Client: What surface of the target does this antibody Fv cover?

Consultant: It covers an acidic patch of helices and loops, plus a little strand, on an archaeal PIN domain-containing protein. The structures are computed, and each effect on binding reflects a model's judgement of the interface, with nothing measured.

Client: Here is the target: MPAVDTEALFAFNPKDSKHEQVIELLKRQSDVIAPDTALLEFQIVVRNRRRKATEVRKAMLALREALARYEVKEASTLTSSVLVHQCELEEEYELSYFDSLVAASALALDQKIISDDEAFDRIPDLERVPLSKS

And the starting Fv: VH: QVQLQQSGAELMKPGASVKISCKATGYTPTMGVIEWVKQRPGHGLEWIGEIKADNGNTHYNEKFKGKATFTADKSSNTAYMQLSSLTSEDSAVYYCARFVSLPGDRMYYWGQGTSVTVSS VL: DIKMTQSPSSMYASLGERVTITCKASQDIKEILNWFQQKPGKSPKTLIYRASTLVDGVPSRFSGSGSGQDYSLTISSLEYEDMGIYYCLQRKEKPLTFGSGTKLEIK

In silico complex, binder last:
């Protein structure tokens, strides 16, 4: 049950430059999960771009519809245990706050993350599945 | 509940090469990073380096560059360390180890050790 | 490379005594330090991770403390089964480095 990061969530939009890549990946990967920590960061990014909660709500509804269309399930991972682990990952592997938070979610799930961010490779127990073919 | 099983003891001649295996068994969703450690009698523990099994990335302690080479076979859950150009200074017990860092588990799992003896 | 200075190198103590072993790092390691116990002919066993967190199944008489460059392992009341060699390990940066070890013997 590999977890998507926030960049991958944005790629569900057909206008995103990585849309084709994420759709192709969903053909190869079963049981893809959207963790609550990635969903939180998605909303924070959208809030930074828009002025009104009503516009943010429209974006969240569009994401929810895309998750349903592509059969991506959501998972609750945000616990005090995951938050403690996030702090450790941030310090030990020099990750950003949200990268370490999403990584801690993935480590609590299946230890796999769908992302093109090579920073995740620093985490020993995390396997990165790139969106980009090489 | 990770278990690491290492290959058996080796008696080697100077100048030869030896390859030590470390097989991960038990519940292991990933192999993670396998670390290699040298222990000579009276000299404590020395970190040789590591390999991340899923992508093959390695990191060597500079002291062991050219001496040790790491590989991993993800399909068999086995990591390997090759020691080349053996000398008497390479006589030691060699451990593989894995540091697990998950929300519910933070500890090192150690193999049983492999004794390498280099004699003329 | 981060040097770990461990002391003492060996010690004798009596059953029930409080024992303290120290490790000093050559630079700030931000509490990214583990403690191990090794008995003769056996692999090391993890006691403590991140300086102070006791691994499940390790007796509560073991504790770790410290920050920055200075760390310690304490056994509050020594038991016969605690004999062995103790090592610290820093994981702040590569190469990972161990302390030189402390041999603990019971009189």
């Amino acid at each position: 049950m590999p977890a998507v990061d926030t960049e991958a969530l944005f790629a569900f939009n057909p206008k995103d430059s990585k849309h084709e890549q994420v759709i192709e990946l969903l053909k190869r990967q079963s049981d893809v999960i959207a963790p609550d920590t990635a969903l939180l960061e998605f909303q924070i990014v959208v809030r930074n771009r828009r002025r009104k909660a009503t516009e943010v709500r429209k974006a969240m509804l569009a994401l929810r519809e895309a998750l349903a269309r592509y059969e991506v399930k959501e998972a609750s991972t945000l616990t005090s245990s995951v938050l403690v682990h996030q702090c450790e990952l941030e310090e030990e592997y020099e990750l950003s706050y949200f990268d370490s938070l999403v990584a801690a979610s993935a480590l609590a799930l299946d230890q796999k993350i769908i992302s093109d961010d090579e920073a995740f490779d620093r985490i020993p127990d995390l396997e990165r599945v790139p969106l980009s073919k090489s | 509940q990770v278990q690491l099983q290492q290959s058996g003891a080796e008696l080697m001649k100077p100048g030869a090469s030896v390859k030590i295996s470390c097989k991960a068994t038990g519940y292991t969703p990933t192999m993670g990073v396998i670390e290699w450690v040298k222990q000579r009698p009276g000299h404590g523990l020395e970190w040789i380096g590591e390999i991340k099994a899923d992508n093959g990335n390695t990191h060597y302690n500079e002291k062991f560059k050219g001496k040790a080479t790491f590989t991993a076979d993800k399909s068999s859950n086995t990591a390997y360390m090759q020691l080349s150009s053996l000398t008497s200074e390479d006589s030691a017990v060699y451990y593989c180890a894995r540091f697990v860092s998950l929300p519910g588990d933070r500890m090192y799992y150690w193999g049983q050790g492999t004794s390498v003896t280099v004699s003329s | 490379d981060i040097k770990m200075t461990q002391s003492p190198s060996s010690m004798y103590a009596s059953l029930g005594e409080r024992v303290t072993i120290t490790c000093k790092a050559s630079q700030d390691i931000k509490e990214i330090l583990n403690w191990f116990q090794q008995k003769p002919g056996k692999s090391p066993k993890t006691l403590i991770y991140r300086a102070s967190t006791l691994v499940d199944g390790v007796p509560s008489r073991f504790s770790g403390s410290g920050s920055g460059q200075d760390y310690s392992l304490t056994i509050s009341s020594l038991e016969y089964e605690d004999m062995g060699i103790y090592y610290c390990l820093q994981r702040k940066e590569k190469p990972l480095t161990f302390g030189s070890g402390t041999k603990l013997e019971i009189k």

Numbering runs sequentially along each chain. What happens with heavy-chain Asp54Ser and Ser101His together?

Consultant: Asp54, in CDR-H2, lies against the target's Glu127. Ser101, in CDR-H3, hydrogen-bonds to the target's His85, and its backbone bonds to His85 and Asp125. Predicted affinity increases, making this candidate the parent sequence. His101 keeps those bonds, adds one to Glu92 and packs against Glu88 and Tyr93. Ser54 still touches Glu127, without the like charge. Either change could be responsible.

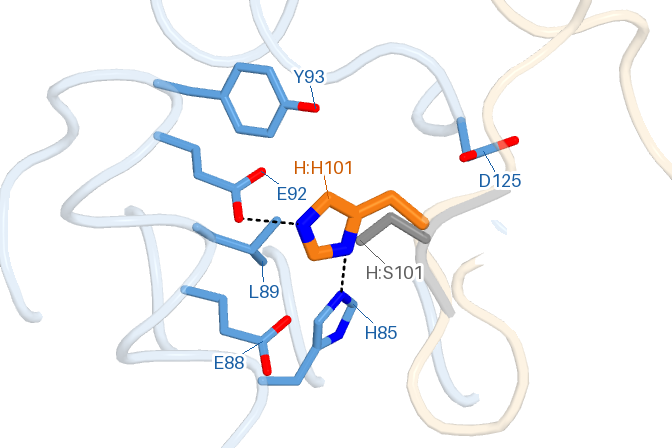
Heavy-chain Ser101His, with the old side chain gray, the new one orange and target residues, including His85, Glu88, Glu92 and Tyr93, blue. Here and below, any dashes link polar atoms that lie close in one sampled model; the text follows the consensus of the predictions, so the two can differ.

Client: What about light-chain Lys30Asp with Arg91Val?

Consultant: Lys30, in CDR-L1, rests on the target's Glu91, while Arg91, in CDR-L3, only grazes Glu92 and Tyr93 in this parent. The pair decreases predicted affinity and is dropped. Asp30 puts a negative charge beside Glu91, and Val91 finds no lasting contact. Losing two positive charges near an acidic helix probably hurts, though their shares can't be separated.

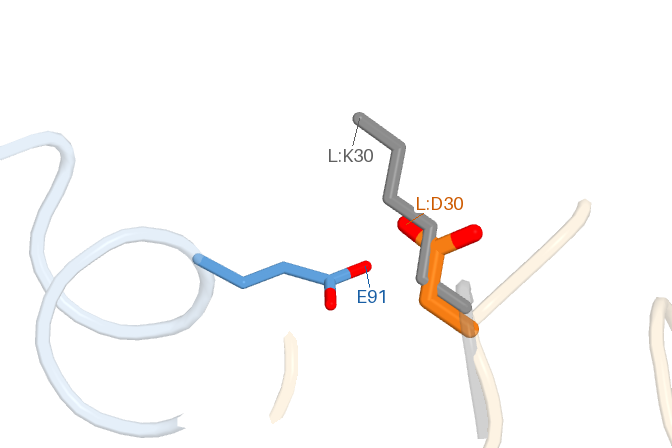
Light-chain Lys30Asp beside the target's Glu91.

Client: And heavy-chain Ser54Tyr with Arg106Tyr?

Consultant: Ser54 touches the target's Glu127, and Arg106, in CDR-H3, lies on His85 and forms a salt bridge with Glu88. Predicted affinity is about the same, so the parent sequence stays. Tyr54 hydrogen-bonds to the target's Asp121 and the backbone of Arg128, and Tyr106 bonds to Glu92. These gains may offset the lost salt bridge.

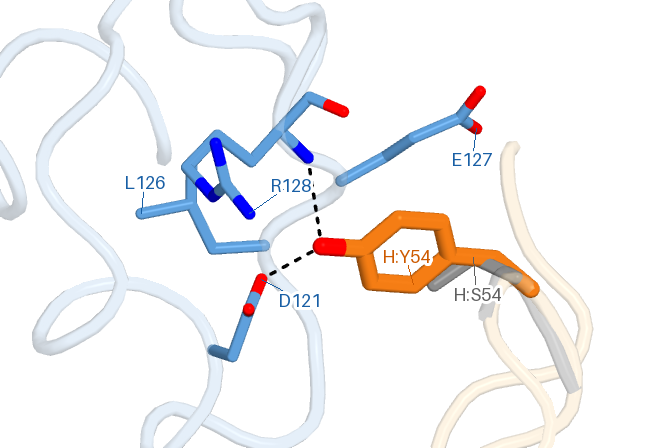
Heavy-chain Ser54Tyr with the target's Asp121, Glu127 and Arg128.

Client: How does light-chain Lys92Arg fare?

Consultant: Lys92, in CDR-L3, just brushes the target's Glu94. The mutation leaves predicted affinity essentially unchanged and isn't kept. Arg92 forms a salt bridge with Glu94, but lysine already supplies the same charge, so there may be little to gain.

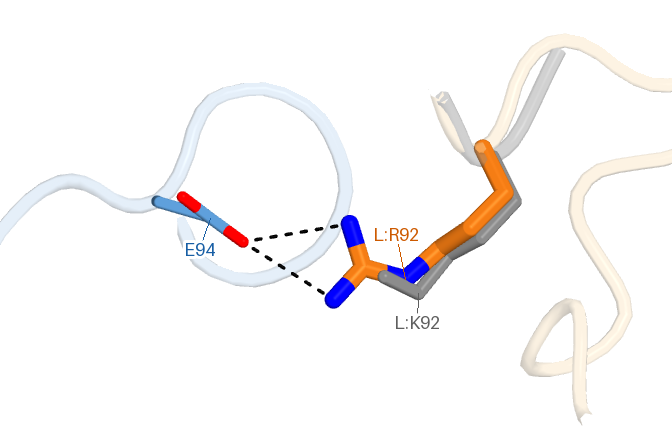
Light-chain Lys92Arg near the target's Glu94.

Client: What does heavy-chain His101Tyr do?

Consultant: His101 has its backbone bonds, hydrogen-bonds to the target's His85 and Glu92, and leans on Glu88 and Tyr93. With tyrosine, predicted affinity decreases, so histidine stays. Tyr101 keeps the backbone bonds, bonds to Glu88 and Glu92 and even reaches Leu89, while heavy-chain Arg106 loses touch with His85. The contacts don't clearly explain the decrease, though the larger ring may crowd the site.

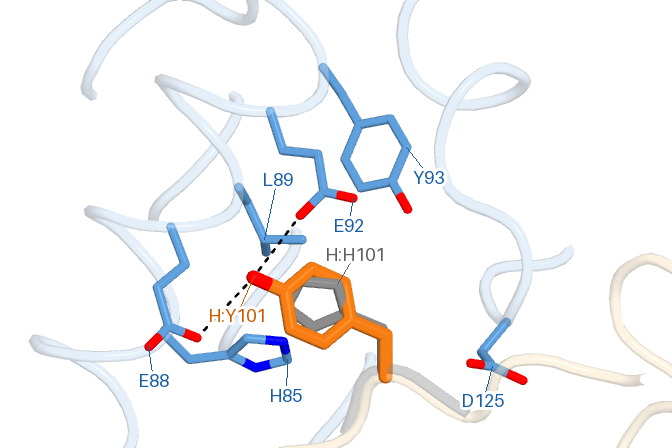
Heavy-chain His101Tyr among the target's Glu88, Leu89, Glu92 and Tyr93.

Client: And light-chain Tyr49His?

Consultant: This framework tyrosine makes only glancing contact with the target's Glu88. Predicted affinity holds steady, and Tyr49 remains. His49 hydrogen-bonds to Glu88, but that carboxylate already pairs with heavy-chain Arg106, so another partner may add little.

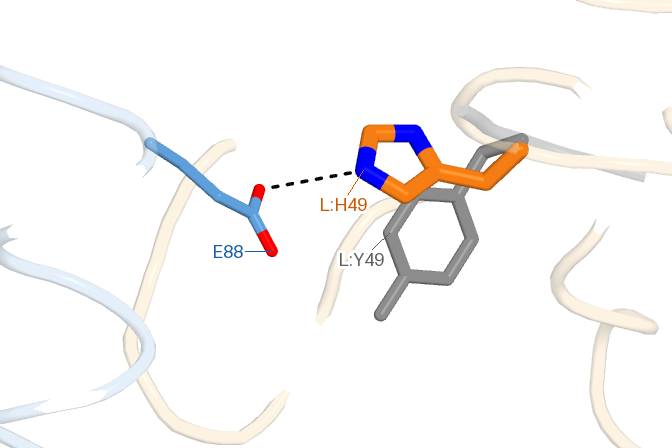
Light-chain Tyr49His next to the target's Glu88.

Client: What about heavy-chain Pro29Gly?

Consultant: Pro29, in CDR-H1, sits against the target's Gln111. There is no real change in predicted affinity, and the parent sequence stands. Gly29 has no stable contact with the target, which suggests that proline's packing contributes little.

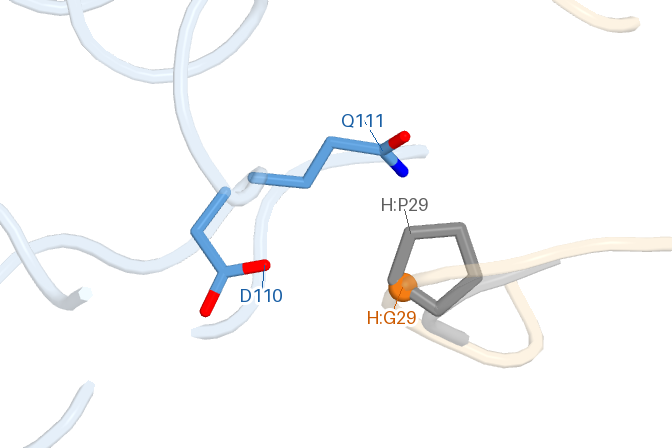
Heavy-chain Pro29Gly near the target's Asp110 and Gln111.

Client: And heavy-chain Leu102Pro?

Consultant: Leu102, in CDR-H3, nestles against the target's Leu107, Gln111 and Asp125. Predicted affinity decreases, so the mutation is set aside. Pro102 only skims Asp125, and neighbouring His101 loses its bonds to the target's His85 and its packing on Glu88. Proline probably both removes a hydrophobic contact and distorts the loop, since it restricts the backbone and has no amide hydrogen.

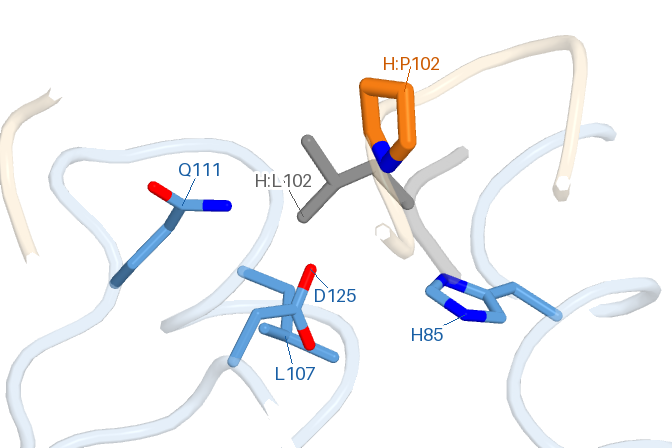
Heavy-chain Leu102Pro with the target's His85, Leu107, Gln111 and Asp125.

Client: What comes of heavy-chain Pro103Ile?

Consultant: Pro103, in the same loop, touches the target's His85, Leu107 and Ala108. This candidate increases predicted affinity and becomes the parent sequence. Ile103 packs against Ser81, Val82 and His85, while heavy-chain His101 switches its side-chain hydrogen bonds from His85 and Glu92 to Glu88 and Tyr93. The branched hydrophobic side chain likely fits this helix better, and removing proline may let the loop settle.

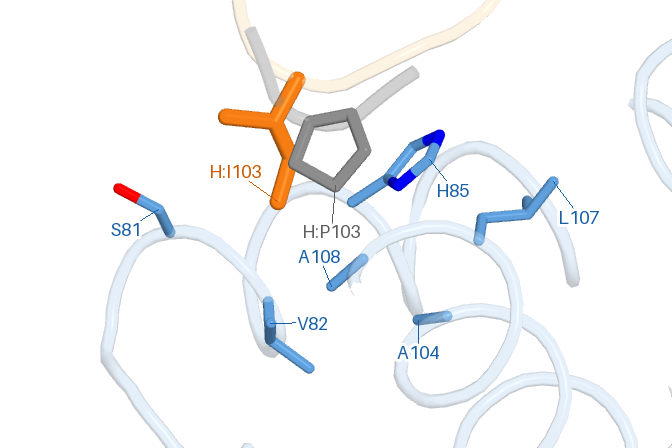
Heavy-chain Pro103Ile with the target's Ser81, Val82, His85, Leu107 and Ala108.

Client: How about heavy-chain Pro29Lys?

Consultant: In this parent, Pro29 hardly reaches the target's Gln111. Lysine brings an increase in predicted affinity and is carried forward. Lys29 packs against Gln111, and heavy-chain Thr30 gains contact with Asp125. Since glycine made no difference, simply removing proline is an unlikely explanation. Lysine's reach or its charge near the target's Asp110 may help, although no salt bridge appears.

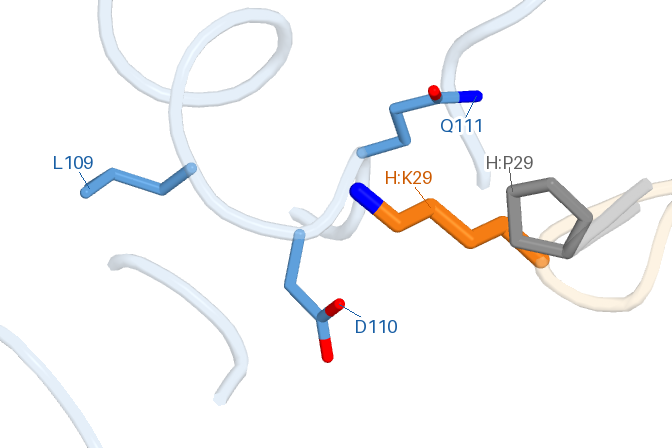
Heavy-chain Pro29Lys beside the target's Leu109, Asp110 and Gln111.

Client: And heavy-chain His101Asn?

Consultant: The His101 side chain now both packs against and hydrogen-bonds to the target's Glu88 and Tyr93. Predicted affinity decreases with asparagine, which isn't kept. Asn101 retains only the backbone bonds to His85 and Asp125. It is polar too, but seems too small to replace the ring.

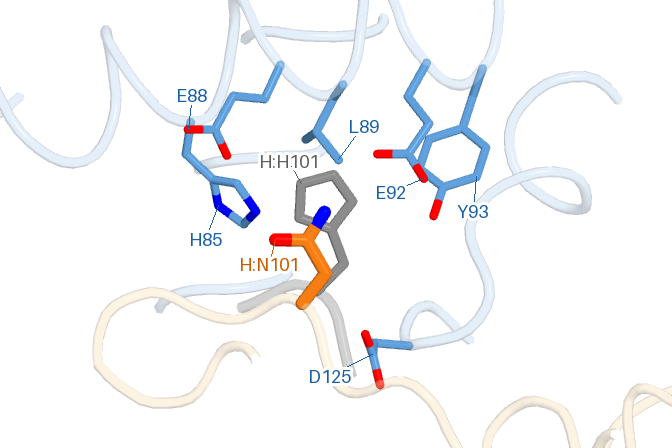
Heavy-chain His101Asn with the target's His85, Glu88, Tyr93 and Asp125.

Client: What does heavy-chain Phe99Trp give?

Consultant: Phe99, in CDR-H3, lightly touches the target's Glu92, Tyr93, Pro124 and Asp125. Predicted affinity stays about level, so phenylalanine remains. Trp99 hydrogen-bonds to Glu92 and Tyr93, but light-chain Tyr49 loses a bond it makes to Glu88 in this parent, perhaps cancelling the gain.

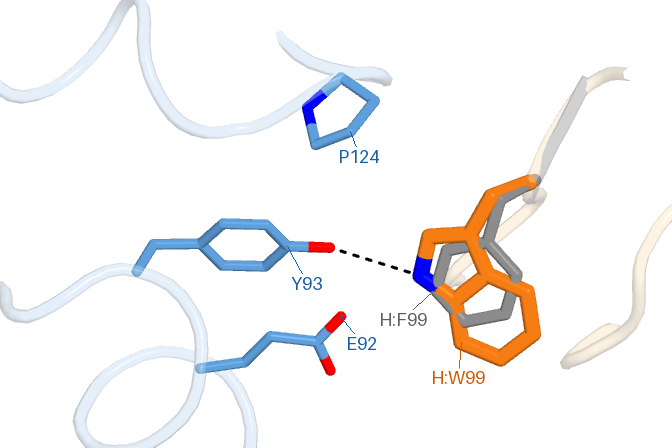
Heavy-chain Phe99Trp near the target's Glu92, Tyr93 and Pro124.

Client: What about heavy-chain Lys52Ile with light-chain Arg91Asn?

Consultant: Lys52, in CDR-H2, hydrogen-bonds to the backbone of the target's Asp121, Ile123 and Leu126, and Arg91 here forms a salt bridge with Glu92. Predicted affinity decreases sharply, and both mutations are discarded. Ile52 merely grazes Asp121, and Asn91 holds no consistent contact. Isoleucine has no amino group to offer backbone carbonyls, and asparagine has no charge for a salt bridge, so either loss could matter.

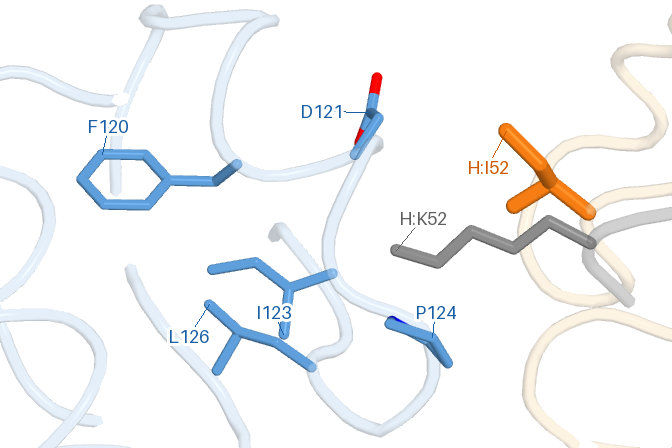
Heavy-chain Lys52Ile with the target's Asp121, Ile123 and Leu126.

Client: And light-chain Arg50Met?

Consultant: Arg50, in CDR-L2, lies on the target's Glu88 and forms salt bridges with Glu91 and Glu92. The decrease in predicted affinity is large, so arginine stays. Met50 makes no sustained contact, and the bonds from heavy-chain His101 to Tyr93 and light-chain Tyr49 to Glu88 disappear. Methionine is long but neutral, which points to charge pairing as what this glutamate cluster needs.

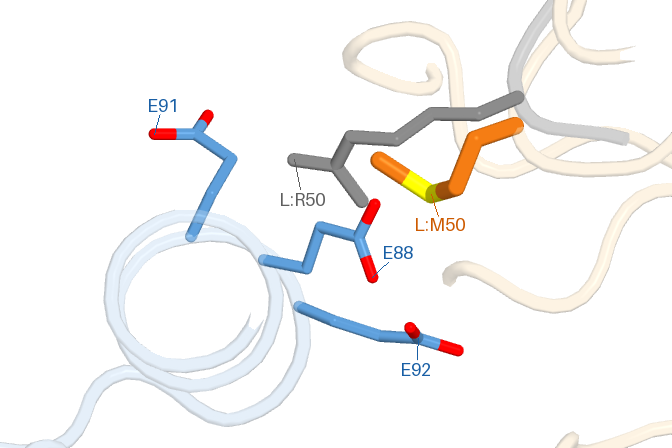
Light-chain Arg50Met facing the target's Glu88, Glu91 and Glu92.

Client: What happens with heavy-chain His101Ser?

Consultant: His101 still engages the target's Glu88 and Tyr93, alongside its backbone bonds. Restoring the original serine decreases predicted affinity, and the parent sequence is retained. Ser101 keeps only the backbone bonds to His85 and Asp125. This suggests histidine contributes in its own right, with serine and asparagine too small and tyrosine perhaps too bulky.

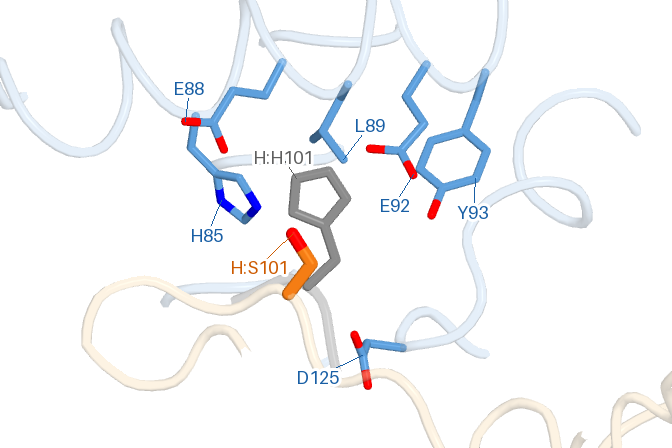
Heavy-chain His101Ser with the target's His85, Glu88, Tyr93 and Asp125.

Client: Which design is best overall?

Consultant: The one with heavy-chain Pro29Lys, Asp54Ser, Ser101His and Pro103Ile, and an unchanged light chain. Its predicted affinity increases greatly over the start, and its interface is modelled with confidence.

Its sequence is: VH: QVQLQQSGAELMKPGASVKISCKATGYTKTMGVIEWVKQRPGHGLEWIGEIKASNGNTHYNEKFKGKATFTADKSSNTAYMQLSSLTSEDSAVYYCARFVHLIGDRMYYWGQGTSVTVSS VL: DIKMTQSPSSMYASLGERVTITCKASQDIKEILNWFQQKPGKSPKTLIYRASTLVDGVPSRFSGSGSGQDYSLTISSLEYEDMGIYYCLQRKEKPLTFGSGTKLEIK

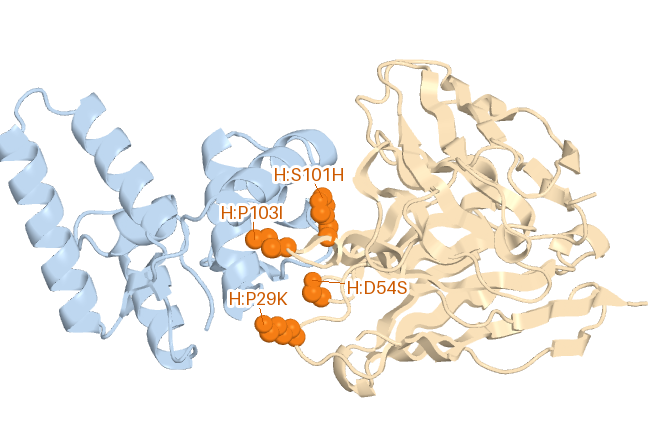
The final complex, with the target pale blue, the binder pale orange and side chains that differ from the start as orange spheres.

Client: So what does this target want from a binder?

Consultant: The predictions favor positive charge facing its glutamates, most clearly light-chain Arg50 against Glu91 and Glu92. Light-chain Arg91 and heavy-chain Lys52, which binds the backbone around the target's Ile123, also look worth keeping, though neither is changed alone. Heavy-chain Arg98 pairs with the target's Asp125 but is untested.

In CDR-H3, the predictions favor histidine at 101, a mid-sized polar ring against the target's Glu88 and Tyr93, followed by hydrophobic Leu102 against Leu107 and Ile103 against Val82 and His85. At heavy-chain 29, they prefer lysine beside the target's Gln111.

They argue against proline at heavy-chain 102 or 103, against removing positive charges from the glutamate cluster, and probably against acidic residues facing it. An extra hydrogen bond or salt bridge is no guarantee either, as several candidates gain one with no increase in predicted affinity.